Side-chain swaps in a nanobody against a metal-sulfur cluster biosynthetic enzyme

A histidine, whose ring can both stack and hydrogen-bond, sits on a helix near the start of the target, a metal-sulfur cluster biosynthetic enzyme from Lactobacillaceae. The binder is a nanobody. All structures and effects here come from prediction, and no binding has been measured.

Target, possibly a single domain: MDESQHNRIMAVLTTVIDPELRLDVVNLGFINQVTFDQSGLLVIKLDSATMGCPISAIIEALVKEALAVLPEVVSVRVEHVWQPQWAINHMSPFARMSLGLY

Starting nanobody: QVQLVESGGGLVQPGRSLRLSCAASGYSISYFPAAWYRQAPGKQRELVASIDGNGNSLYADSVKGRFTISRDNGKNTVYLQMNSLKPEDTAVYYCNVWPDEYWGQGTQVTVSS

The predicted pose of the binder on its target:
Amino acid sequence: MDESQHNRIMAVLTTVIDPELRLDVVNLGFINQVTFDQSGLLVIKLDSATMGCPISAIIEALVKEALAVLPEVVSVRVEHVWQPQWAINHMSPFARMSLGLY
Amino acid sequence: QVQLVESGGGLVQPGRSLRLSCAASGYSISYFPAAWYRQAPGKQRELVASIDGNGNSLYADSVKGRFTISRDNGKNTVYLQMNSLKPEDTAVYYCNVWPDEYWGQGTQVTVSS
Repeated sequence: MDESQHNRIMAVLTTVIDPELRLDVVNLGFINQVTFDQSGLLVIKLDSATMGCPISAIIEALVKEALAVLPEVVSVRVEHVWQPQWAINHMSPFARMSLGLY
Repeated sequence: QVQLVESGGGLVQPGRSLRLSCAASGYSISYFPAAWYRQAPGKQRELVASIDGNGNSLYADSVKGRFTISRDNGKNTVYLQMNSLKPEDTAVYYCNVWPDEYWGQGTQVTVSS
């Protein structure tokens, strides 16, 4: 995956808002890994604050919906990961500042 | 591979302005959150300003109204415009680009008469 593809994918992911925290998934540190292969399969490893919670399924659905705008993407798979366990230090400085957690 | 290079620091008199630059190489900073931190001698490093991937910005109370963080994705660069500088702003200023762990060497800002 080249830098241009990575940037387009990340730009789309910044539009995906966690409904409880009202911050995007990139700021929240929920995006563990992004891989995109020659067949057009995009795999998102999602590491959220709540393992197995219904909010994780909501975030997954929103991620898939948002990435559908990319014409080069044939399919999107979201994999939920729990290692390393999500922690506040996964948040961006902006997210921590926005939530008063600096 | 990833390098962040801060520049634009210097010695200035109170009330003057400086513009800090943070140029990134080996990594595109487009749509990623970025921040400026500072560390004065004997103090903990503190978050000064932050900008998210959509261009929204937040500031520490001590600099609000005087400092402006911005970015130019075409130049792969983050800026900090520092106006109305005070002696209290004397510190080494560091930029950081998310995902965290990418830090520059820092640029010294000294404000004194």

Numbering is sequential along each chain, with no antibody scheme. Each candidate is made from, and compared with, the best design so far, called the parent. Swaps are always in the nanobody.

Does I51N, in CDR2, favour or disfavour binding?

Result: It favours predicted binding and is kept. The starting nanobody has no reliable placement, whereas the candidate docks with Asn51 grazing target Phe94. So light a contact hardly explains the gain.

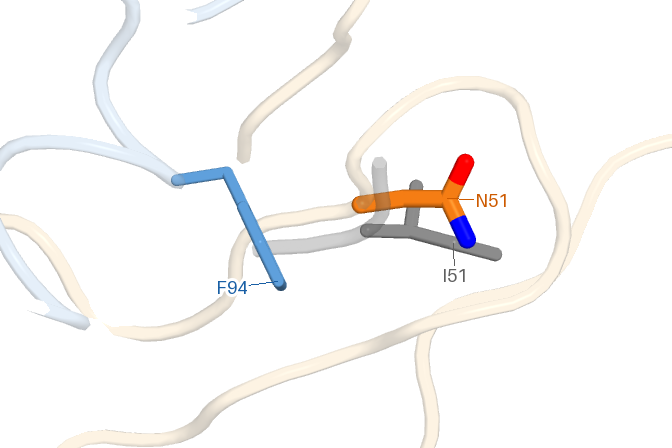
I51N near target Phe94, with the old side chain gray, the new one orange and target residues blue. Throughout, dashed lines are the polar contacts of just the one model drawn; the text follows the consensus of the predictions, so the two can differ.

Statement: E101K, in CDR3, would impair recognition of the target. True?

Result: Not true; predicted recognition stays about steady, and the parent stands. The charge reverses, but neither side chain holds a lasting contact with the target.

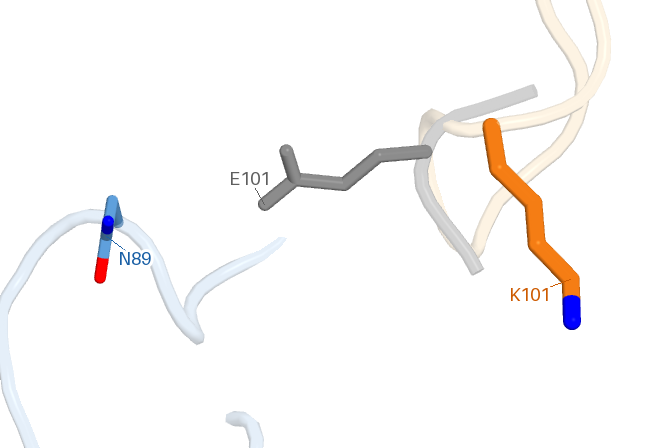
E101K with target Asn89.

Is S28Y/F32L/P99S, spanning CDR1 and CDR3, likely to hurt the interaction?

Result: No, it is predicted to help greatly, and the candidate becomes the parent. Ser28 hydrogen-bonded to target Glu3 and Asn7; the larger Tyr28 lies against target Asp2, Glu3 and His6, bonding to His6 through its backbone. Leu32 meets target His6 where Phe32 met Met10, and position 99 still has no stable contact.

Binder Ser30 gains hydrogen bonds to target His6 and Asn7, and binder Tyr31 reaches Met10, while binder Trp98 leaves target Met91, Ser92 and Pro93. CDR1 seems to reseat on the first helix, but no single swap can take the credit.

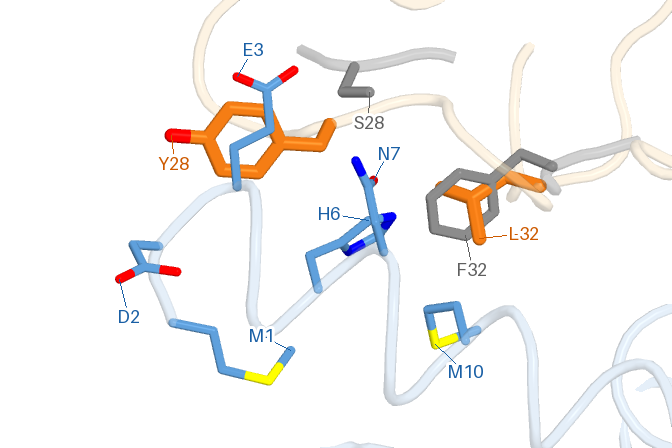
S28Y/F32L with target Asp2, Glu3, His6, Asn7 and Met10.

True or false: relative to the parent, Y28M would favour binding.

Result: False; it strongly disfavours predicted binding. Met28 touches only target Glu3, giving up Asp2 and His6. Binder Ser30 also loses its hydrogen bonds and binder Tyr31 leaves target Met10, suggesting that a flexible chain cannot brace the loop as the ring does.

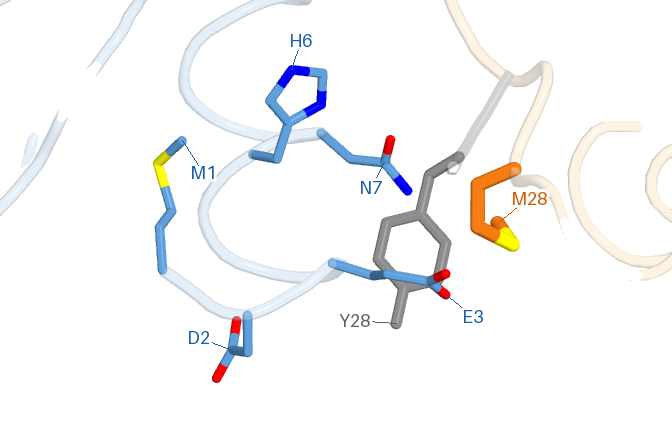
Y28M with target Asp2, Glu3 and His6.

What does S30L, in CDR1, do to binding?

Result: It is computed to weaken binding sharply. Ser30 hydrogen-bonded to target His6 and Asn7, while Leu30 merely brushes Asn7, and binder Tyr28 slips off target Asp2 and His6. This polar spot probably suits a small hydroxyl better than a bulky hydrocarbon.

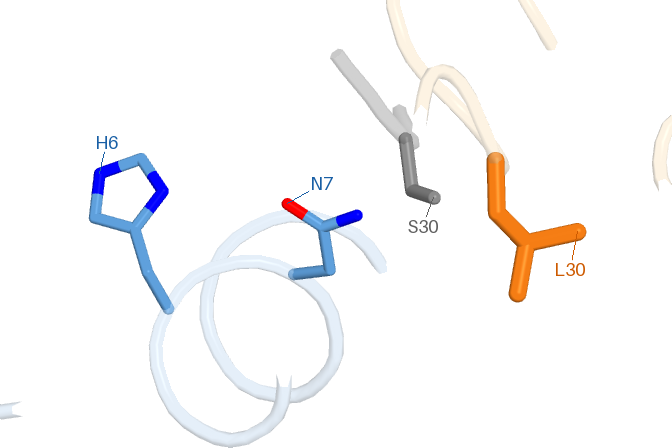
S30L with target His6 and Asn7.

Would Y28E impair recognition?

Result: Yes, predicted recognition is severely impaired. Glu28 abandons the tyrosine's contacts and rests on target Asn7, perhaps repelled by acidic Asp2 and Glu3. Binder Ser30 loses its hydrogen bonds, and a new contact between binder Pro33 and target Val26 does not compensate.

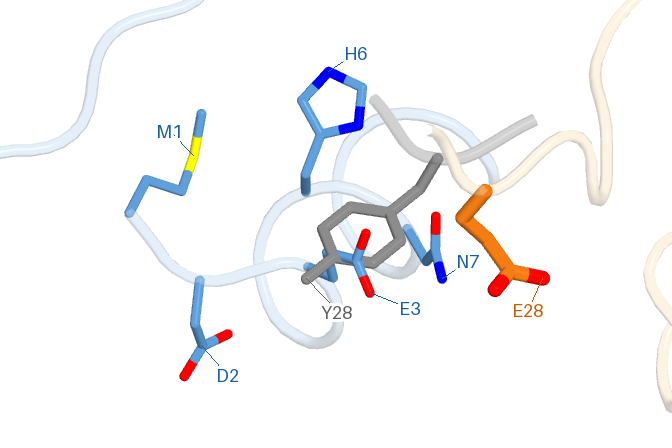
Y28E with target Asp2, Glu3, His6 and Asn7.

Is Y28N likely to hurt the interaction?

Result: Yes, the predicted harm is large. Asn28 touches target Glu3 and hydrogen-bonds to Asn7, but binder positions 28, 30 and 32 all lose contacts with target His6. Even a new salt bridge from binder Asp100 to target Arg96 fails to offset this. With a neutral residue also faring badly, charge alone seems unlikely to explain the losses at 28.

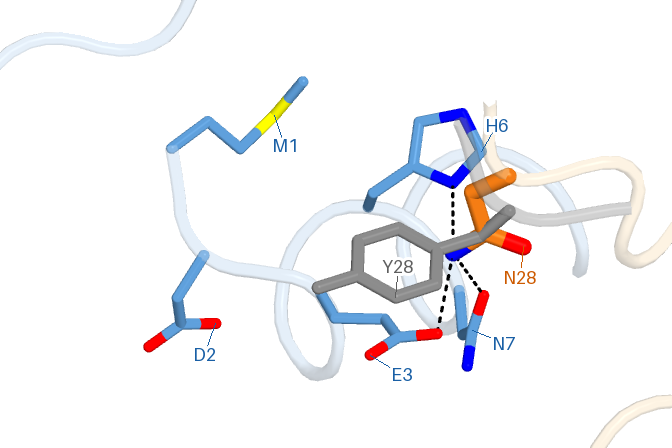
Y28N with target Glu3, His6 and Asn7.

True or false: Y31H, in CDR1, would favour binding.

Result: False; modelled binding is essentially unaffected, and the parent stays. Tyr31 spans target Asn7, Met10, Ala11 and Thr14. The smaller histidine ring covers only Met10 and Ala11, so the outer contacts appear dispensable.

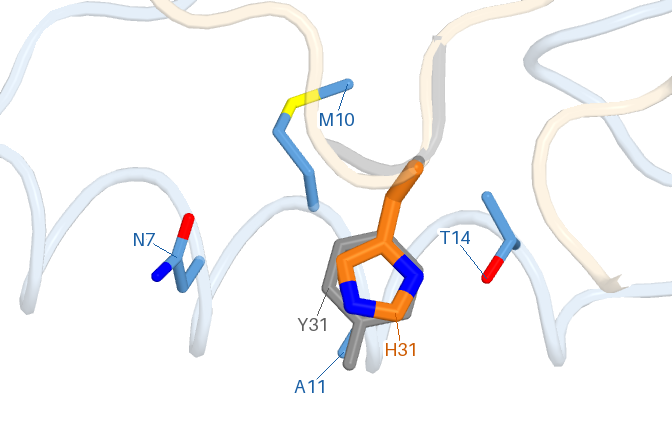
Y31H with target Asn7, Met10, Ala11 and Thr14.

Does L58F, in CDR2, favour or disfavour binding?

Result: It disfavours predicted binding. Leu58 nestles against target Phe94, Met97 and Ser98, while Phe58 reaches only Met97. Both are hydrophobic, so the likely problem is shape, with a flat ring fitting less well than a branched chain.

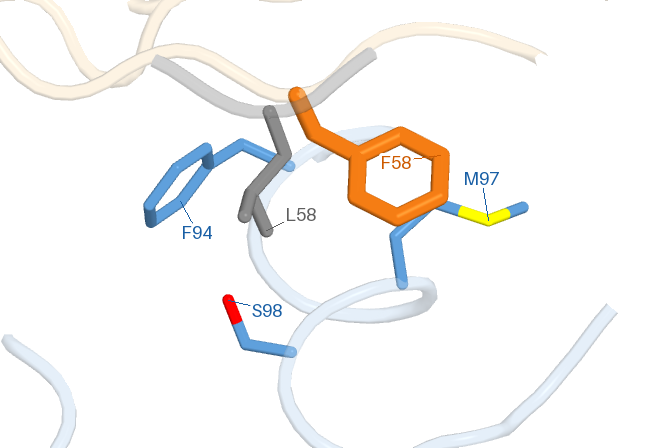
L58F with target Phe94, Met97 and Ser98.

Statement: Y28W/S30R/Y31R would impair recognition. True?

Result: True, and the predicted loss is large. Trp28 preserves the tyrosine's contacts. Arg30 keeps the backbone bond to target His6 but trades the hydrogen bond to Asn7 for simple contact, and Arg31 covers only target Met10 and Ala11. Crowded, like-charged arginines may be responsible, but no swap is isolated.

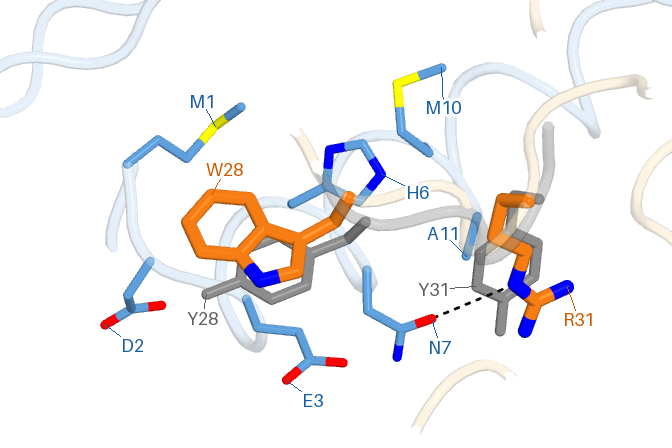
Y28W/Y31R with target Asp2, Glu3, His6, Met10 and Ala11.

Is E101K likely to hurt the interaction in the present parent?

Result: No, it is expected to help, and it is carried forward. Glu101 had no lasting partner, whereas Lys101 lies along target Asn32 and hydrogen-bonds to its backbone. Binder Ser99 gains a bond to the backbone of target His90, and binder Tyr27 and Ser30 add contacts with target His6. This swap was neutral earlier, so the intervening changes presumably bring the lysine within reach.

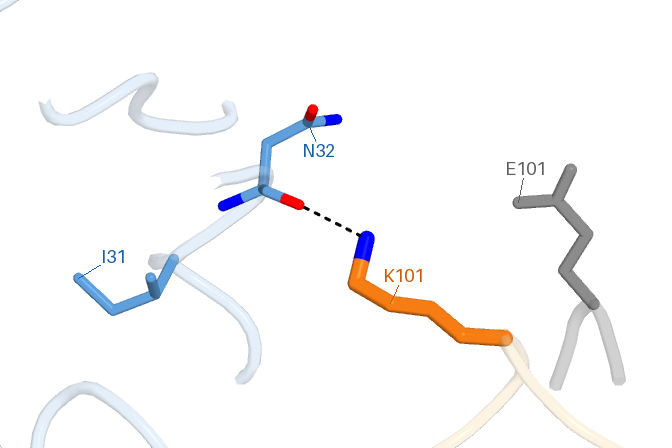
E101K with target Ile31 and Asn32, the old binder laid onto the new pose.

True or false: Y28I/S57D/Y59T would favour binding.

Result: False; it disfavours predicted binding. Ile28 retains contact with target Glu3 and His6 but loses Asp2 and the bond to Glu3's backbone, and binder Ser30 loses a bond to His6. In CDR2, positions 57 and 59 only skim target Phe94 and Met97, before and after. That points toward Y28I without proving it responsible.

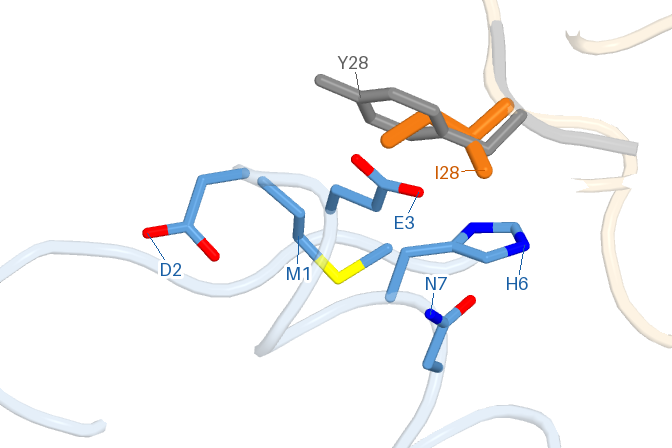
Y28I with target Asp2, Glu3 and His6.

How does Y28Q affect binding?

Result: It strongly disfavours modelled binding. Gln28 only grazes target Glu3 and Asn7, losing the tyrosine's hold on Asp2 and His6. Binder Ser30 drops a bond to His6, and binder Tyr31 and Asn54 leave target Thr14, as though the loosening spreads along the helix.

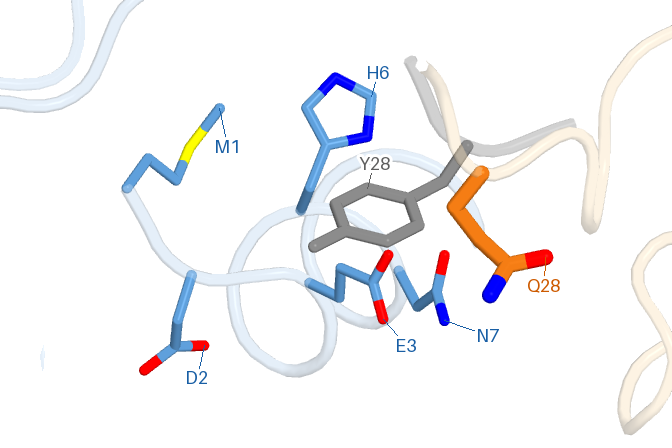
Y28Q with target Glu3, His6 and Asn7.

Would Y28H impair recognition?

Result: Yes, predicted recognition falls, though less than with glutamine. His28 reproduces the tyrosine's contacts with target Asp2, Glu3 and His6, hydrogen bonds included, so contacts do not explain the drop. The smaller ring may simply bury less surface.

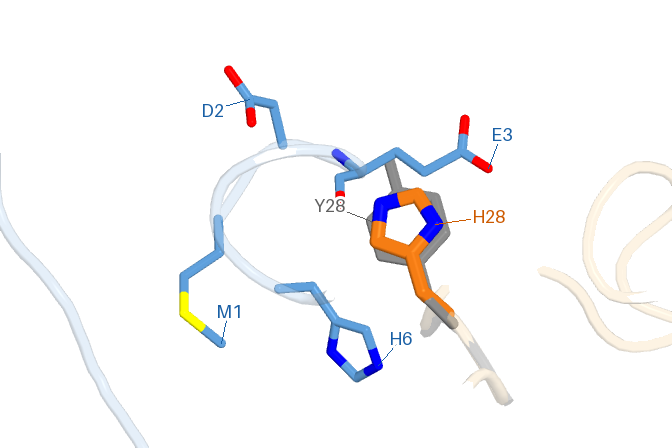
Y28H with target Asp2, Glu3 and His6.

Is D100Q, in CDR3, likely to hurt the interaction?

Result: No, the predicted interaction stays about the same, and the parent is retained. Asp100 hydrogen-bonds to target Asn89 and touches His90, while Gln100 just leans on Asn89. Neither the bond nor the charge appears essential.

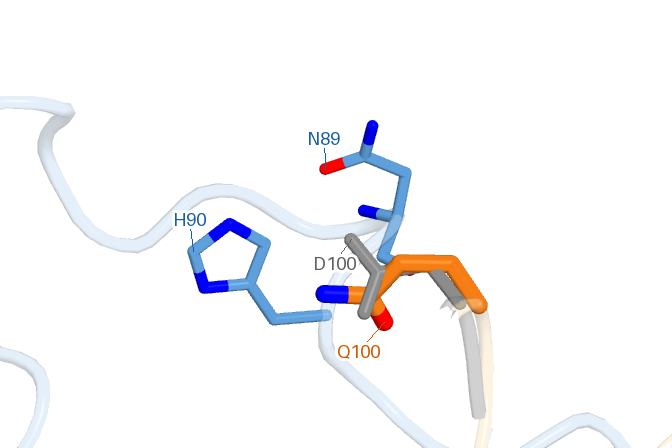
D100Q with target Asn89 and His90.

True or false: Y31V would favour binding.

Result: False; predicted binding is much weaker. Val31 keeps target Met10 and Ala11 and loses Asn7 and Thr14, just as the tolerated histidine did. Here, however, binder Tyr28 also shifts from target Asp2 and His6 toward Asn7, despite a new bond from binder Tyr27 to His6. A ring at 31 may help hold the loop in register.

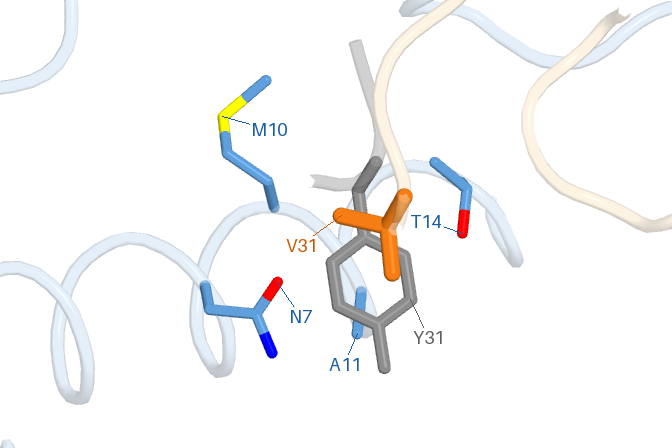
Y31V with target Asn7, Met10, Ala11 and Thr14.

The best design carries S28Y/F32L/I51N/P99S/E101K. It has a confidently modelled interface and is predicted to bind far better than the start.

Its sequence: QVQLVESGGGLVQPGRSLRLSCAASGYYISYLPAAWYRQAPGKQRELVASNDGNGNSLYADSVKGRFTISRDNGKNTVYLQMNSLKPEDTAVYYCNVWSDKYWGQGTQVTVSS

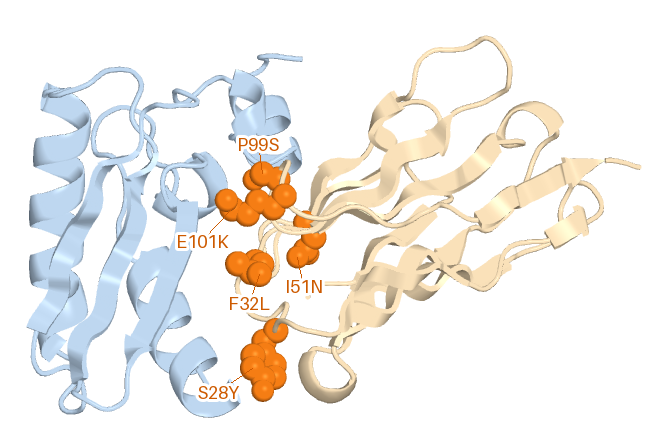
The whole final complex, target pale blue and binder pale orange, with side chains that differ from the start as orange spheres.

The predictions favour a CDR1 seated on the target's first helix, around His6. They prefer tyrosine at binder position 28, a small hydrogen-bonding serine at 30, and a ring, tyrosine or histidine, at 31 over target Met10 and Ala11.

On the target's hydrophobic Pro93, Phe94 and Met97 patch, they favour leucine at binder position 58; binder Tyr37, Leu47 and Ser50 also sit there but are untested. In CDR3, lysine at 101 is favoured once it can reach target Asn32, while 100 accepts aspartate or glutamine.

They argue against flexible, acidic or smaller residues at 28, leucine at 30, valine at 31, phenylalanine at 58, and new contacts gained at the cost of the hold on target His6.